Sequence variants of a minibinder against a bacterial DUF5348 protein

The target is a bacterial DUF5348 domain-containing protein.

Target sequence: MKQGALIFDERTDRYDIRFDLADYYGGLHCGQRFDVMVGGRWKPTRIEYAADWYLVGIRADDLNGLRVRIWCGFTCGGW

Starting binder sequence: NKFLDKIINKLEKPWDKFQKIIHRGMQLVKKNKPSEKFRKKAAKILKILDEIVNILAEMMDKLEEIKDELEAQ

In silico complex, binder last:
Amino acid sequence: MKQGALIFDERTDRYDIRFDLADYYGGLHCGQRFDVMVGGRWKPTRIEYAADWYLVGIRADDLNGLRVRIWCGFTCGGW
Amino acid sequence: NKFLDKIINKLEKPWDKFQKIIHRGMQLVKKNKPSEKFRKKAAKILKILDEIVNILAEMMDKLEEIKDELEAQ
Repeated sequence: MKQGALIFDERTDRYDIRFDLADYYGGLHCGQRFDVMVGGRWKPTRIEYAADWYLVGIRADDLNGLRVRIWCGFTCGGW
Repeated sequence: NKFLDKIINKLEKPWDKFQKIIHRGMQLVKKNKPSEKFRKKAAKILKILDEIVNILAEMMDKLEEIKDELEAQ
């Protein structure tokens, strides 16, 4: 699992996850599952799009900067 | 433990803000096509901000480890 910040990418109109200064997930699509940190606890969620992007079951005015963790398997970090 | 949850949450807020600043800074550099000297200065500042974010993350990770150990008792 890798931790990072949820960051909106204006080029793609999608959220992405920044793991490090130059290490990104590569763009999130509807249905992508990950954990989000809320009130000191990791909560499982899913990102979706309706009127705007939102996390299912999570109340947030701005998704930018939310601390998230995602299972990357072999594709994150080159392993 | 509600006390550790509260502390972790209080560290999340500055972490969120610095992450937003880093993102906006990187986007401004890409969008404005600045000189090489400016890009080097911006990269140095962004690196310092990234170090601050990593320290905050390490602090939160250690508090989470302590919380997990206490809950396992």

All structures and binding effects described here are computed predictions, and none has been measured.

The V29I mutant is predicted to bind about as well as the starting design. Binder position 29 lies in helix 1, and neither valine nor isoleucine keeps a lasting contact with the target, so the extra carbon probably has nothing to engage. The starting design remains the parent, the best design so far and the one on which each new mutant is built.

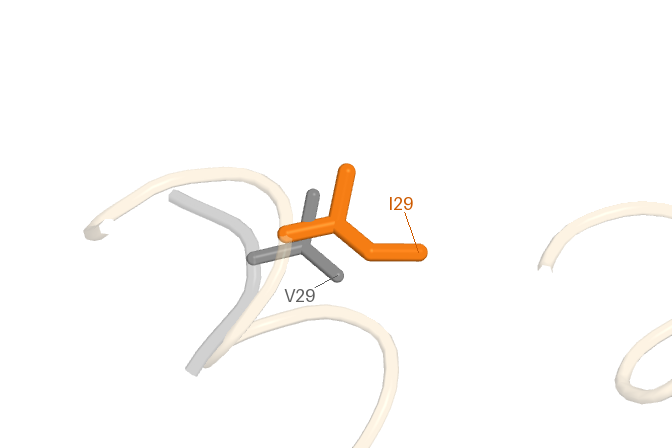
Close-up of V29I with the old side chain gray and the new one orange; target residues, blue in close-ups, are too distant to be drawn here. In every panel, a dashed line is a polar contact in that particular model; some don't hold up in repeat predictions, and the text doesn't count them.

D5Q, in helix 1, is predicted to impair binding. The parent's D5 forms a salt bridge with target R41, whereas the mutant cannot be placed reliably on the target. Glutamine can form hydrogen bonds but has no charge, which suggests that attraction to the arginine matters here.

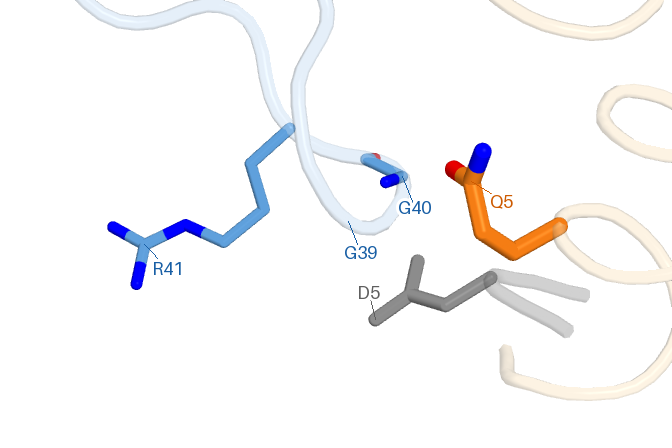
The D5Q swap, with target G39, G40 and R41.

The helix 2 mutant D61Y is a poorer predicted binder than the parent. Binder D61 pairs with the positive charge of target R67, and with tyrosine in its place the binding mode becomes uncertain. Loss of the salt bridge is a likely cause, although the bulk of the ring may contribute.

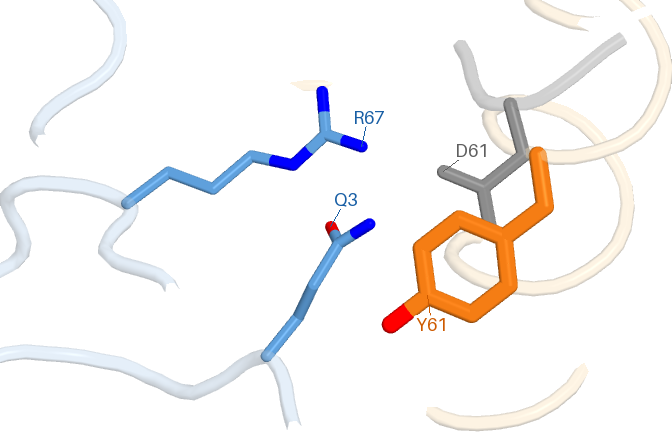
The D61Y swap, with target Q3 and R67.

Q19R is inferior by the score. In helix 1 of the parent, Q19 rests against target A5 and hydrogen-bonds to target R18. No dependable complex emerges for the mutant, plausibly because a longer, positive side chain suits neither the close fit nor the neighboring arginine.

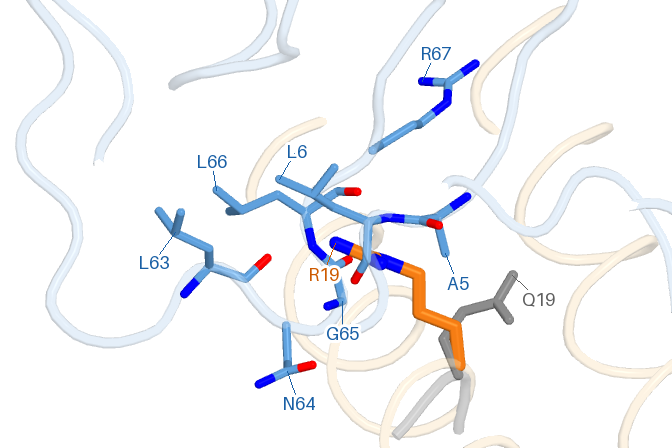
Q19R overlaid on the parent's pose, with target residues including A5, L6, N64 and R67.

K67R is a far better predicted binder. In helix 2, binder K67 hydrogen-bonds to the backbone of target G40 and lies near the like charge of target R41. Arginine keeps both features and also lies against R41. Flat guanidinium groups can stack despite their shared charge, so this added contact may explain the gain. Elsewhere, binder D5 settles against target R41, while binder D50 loses its salt bridge with target R18. This mutant becomes the parent.

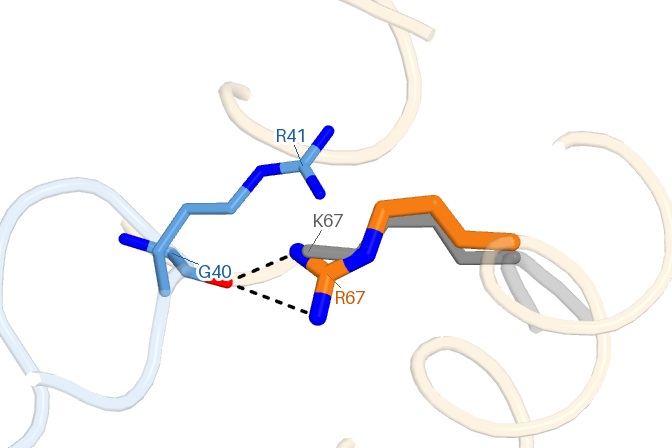
The K67R swap, with target G40 and R41.

E71R is predicted to impair binding severely. In the new parent, E71 near the end of helix 2 forms a salt bridge with target R41; the mutant has no well-defined position on the target. Reversing the charge probably replaces attraction with repulsion in a spot that already holds target R41 and binder R67.

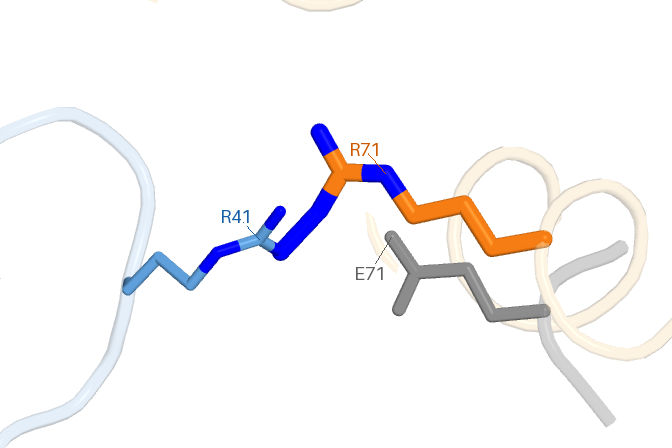
The E71R swap, with target R41.

By the score, I22H is far inferior to the parent. Binder I22, in helix 1, only grazes target R18 and L21, yet the histidine mutant yields no trustworthy complex. A polar ring may fit here less well than an aliphatic side chain, but such light contacts do not explain the size of the loss.

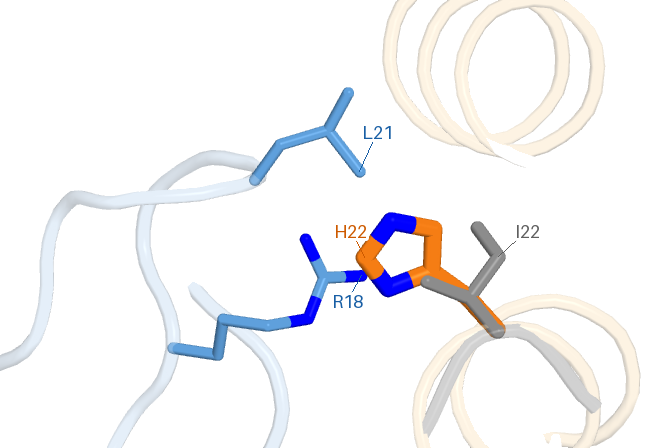
I22H overlaid on the parent's pose, with target R18 and L21.

The double mutant E12Q+K30R, both swaps in helix 1, is a poorer predicted binder. Like the glutamate, Q12 touches target M37 and R67, but its hydrogen bond goes to the backbone of M37 instead of that of R67. Binder R30 stays near the like charge of target R11 and now presses against it, while binder D50 regains its salt bridge with target R18. Either the shifted bond or the crowded positive charges could be costly, and the two effects cannot be separated.

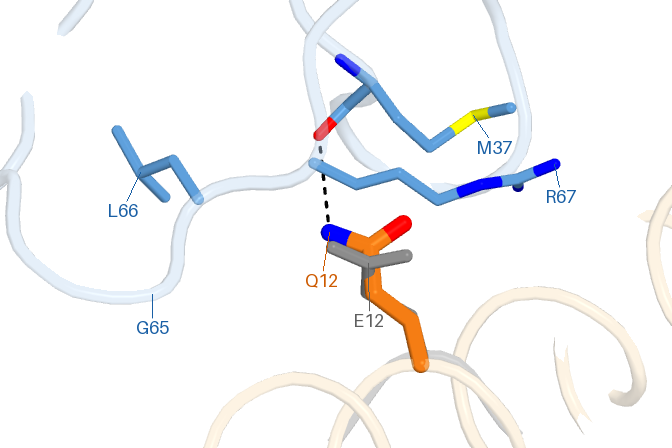
The E12Q swap, with target M37, G65, L66 and R67.

D5R makes a much poorer predicted binder. The parent's D5 both touches target R41 and pairs with its charge, and the mutant's placement is unreliable. Together with D5Q, this suggests that position 5 needs its negative charge, with a positive one especially ill suited to R41.

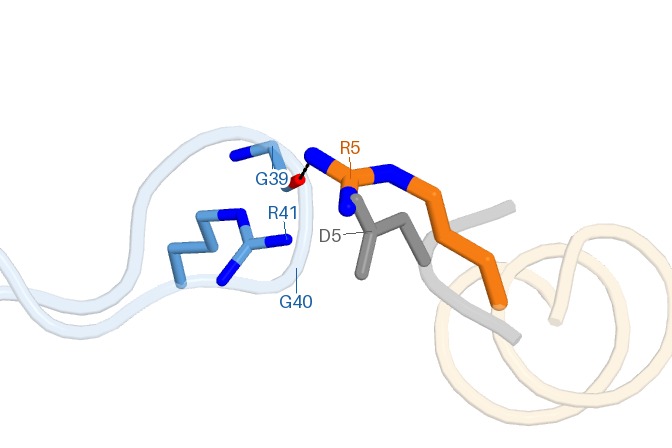
The D5R swap, with target G39, G40 and R41.

D16I is predicted to improve binding. Both side chains at this helix 1 position sit against target G65. Glycine leaves its backbone exposed, and isoleucine may cover that surface without the cost of stripping water from a carboxylate. The gain comes even though binder E12 loses its hydrogen bond to the backbone of target R67 and binder K20 loses contact with target G65. The parent now carries K67R+D16I.

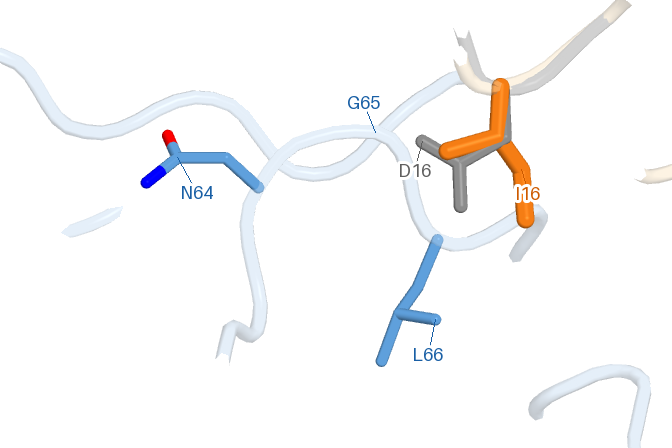
The D16I swap, with target N64, G65 and L66.

Against this parent, E71S is inferior by the score. The short, neutral serine makes no persistent target contact, so the salt bridge to target R41 disappears, and binder N9 also loses touch with target G39. Since both removing and reversing the charge are unfavorable, the ion pair at position 71 appears to be useful in itself.

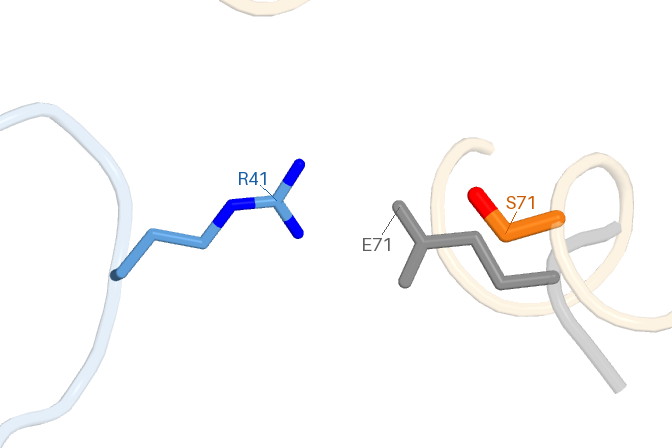
The E71S swap, with target R41.

Swapping the binder's arginine in R67Q is predicted to impair binding greatly. The arginine bonds to the backbone of target G40 and lies along target R41, and without it no convincing bound arrangement is found. Glutamine removes a like-charge pairing, so the result suggests that arginine's reach, hydrogen bonding and flat surface outweigh any repulsion.

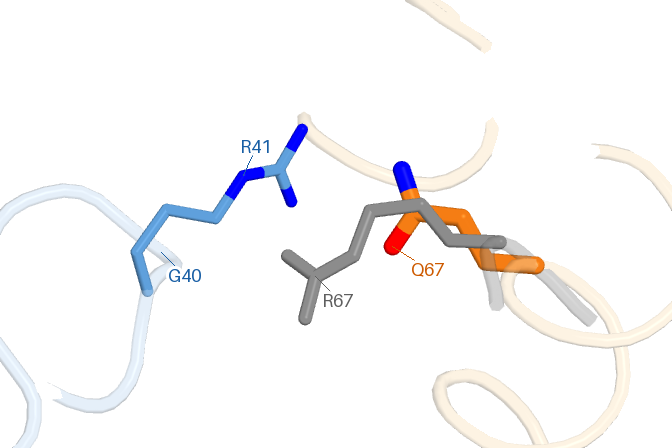
The binder's R67Q swap, with target G40 and R41.

E12R+K20Y is a far poorer predicted binder. In helix 1 of the parent, E12 touches target M37, while K20 forms a salt bridge with target D62 and leans on target N64. How the mutant would dock is unresolved. It brings a positive charge toward target R67 and removes the partner of target D62, and either change or both could be responsible.

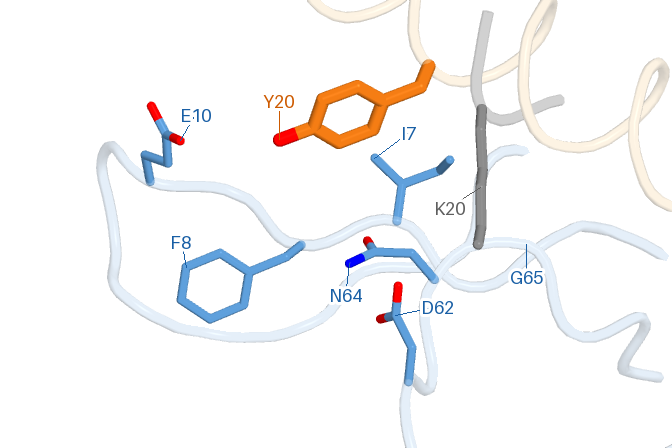
The K20Y swap, with target residues including I7, E10, D62 and N64.

E12N+M26L is superior by the score. In helix 1, binder E12 touches only target M37, whereas the shorter, neutral N12 contacts both target M37 and R67. Binder M26 rests on target L21, while L26 just brushes target R18, L21 and Y24. Binder I8 also gains contact with target M37. A closer fit around M37 is a possible explanation, but neither swap is tested alone, so the credit belongs to the pair. Both are carried into the parent.

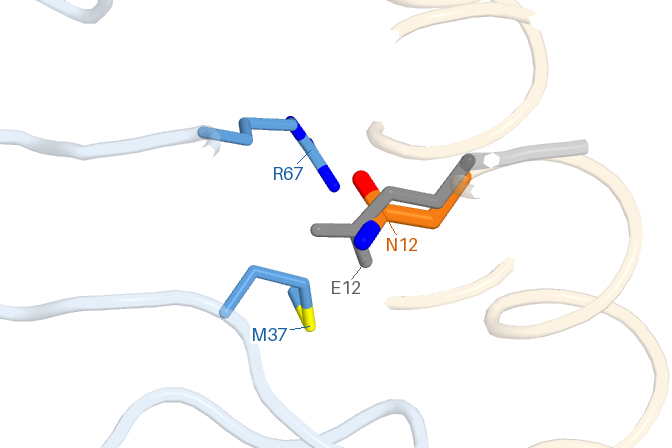
The E12N swap, with target M37 and R67.

M60I leaves predicted binding essentially unchanged. This helix 2 side chain trades contact with target R67 for contact with target M37, and binder L26 comes to rest on target R18. Meanwhile binder D61 loses a hydrogen bond to target Q3, and binder E64 loses its salt bridge with target R67. The gains and losses may roughly cancel, and the parent keeps M60.

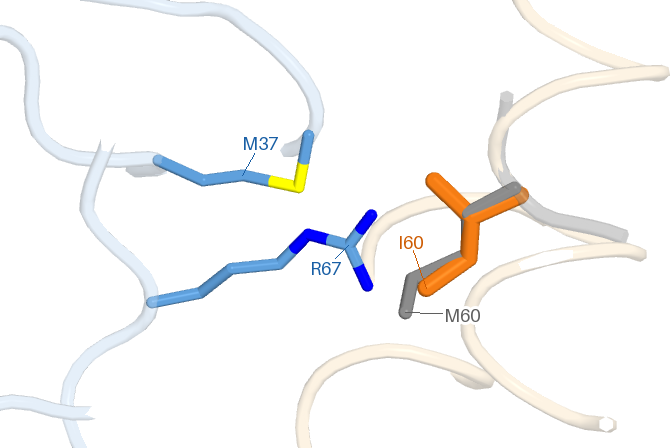
The M60I swap, with target M37 and R67.

N12Y+I22E is predicted to impair binding sharply. The parent's N12 fits against target M37 and R67, and its I22 against target R18; the mutant cannot be positioned with any certainty. Tyrosine may be too large for its site, or glutamate may be a poor substitute for nonpolar contact despite the nearby arginine. The share of each swap is unknown.

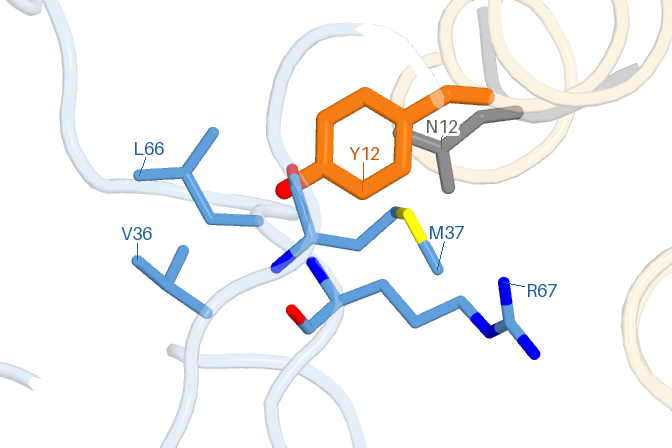
N12Y overlaid on the parent's pose, with target V36, M37, L66 and R67.

The best design overall carries E12N+D16I+M26L+K67R. It is a far better predicted binder than the starting design, and its interface is modelled with confidence.

Final binder sequence: NKFLDKIINKLNKPWIKFQKIIHRGLQLVKKNKPSEKFRKKAAKILKILDEIVNILAEMMDKLEEIRDELEAQ

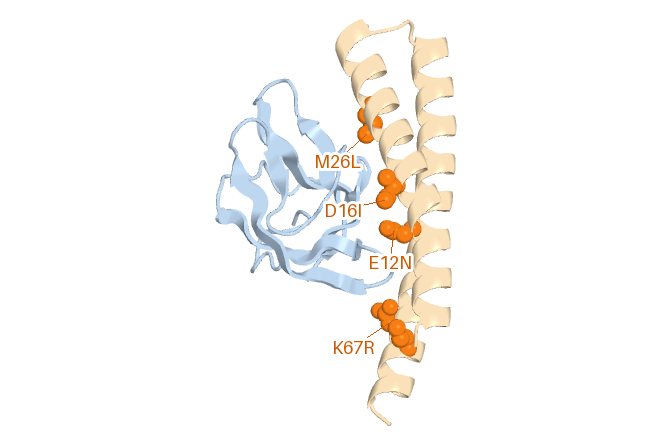
The final complex, with the target pale blue, the binder pale orange and the side chains that differ from the start shown as orange spheres.

The predictions favor a binder that meets the target's arginines with well-placed acids and close packing. Around target G40 and R41, they favor aspartate at binder position 5, glutamate at 71, and arginine over lysine or glutamine at 67. Opposite target R67, they favor keeping binder D61. Along helix 1, the preferred residues are nonpolar isoleucine at 16 over target G65 and L66, hydrogen-bonding glutamine at 19, and isoleucine at 22 beside target R18. Binder N12 and L26 are favored as a pair, and the case for binder K20 opposite target D62 likewise rests on a double mutant. Binder I8, W15, H23 and E64 also form part of the modelled interface but are not varied, while isoleucine at 29 or 60 makes little difference.

The predictions argue against neutralizing or reversing the acids at binder positions 5 and 71, and against tyrosine at 61, arginine at 19 and histidine at 22. Arginine or tyrosine at 12, tyrosine at 20, glutamate at 22 and the E12Q+K30R combination also look best avoided, though they are seen only in paired swaps.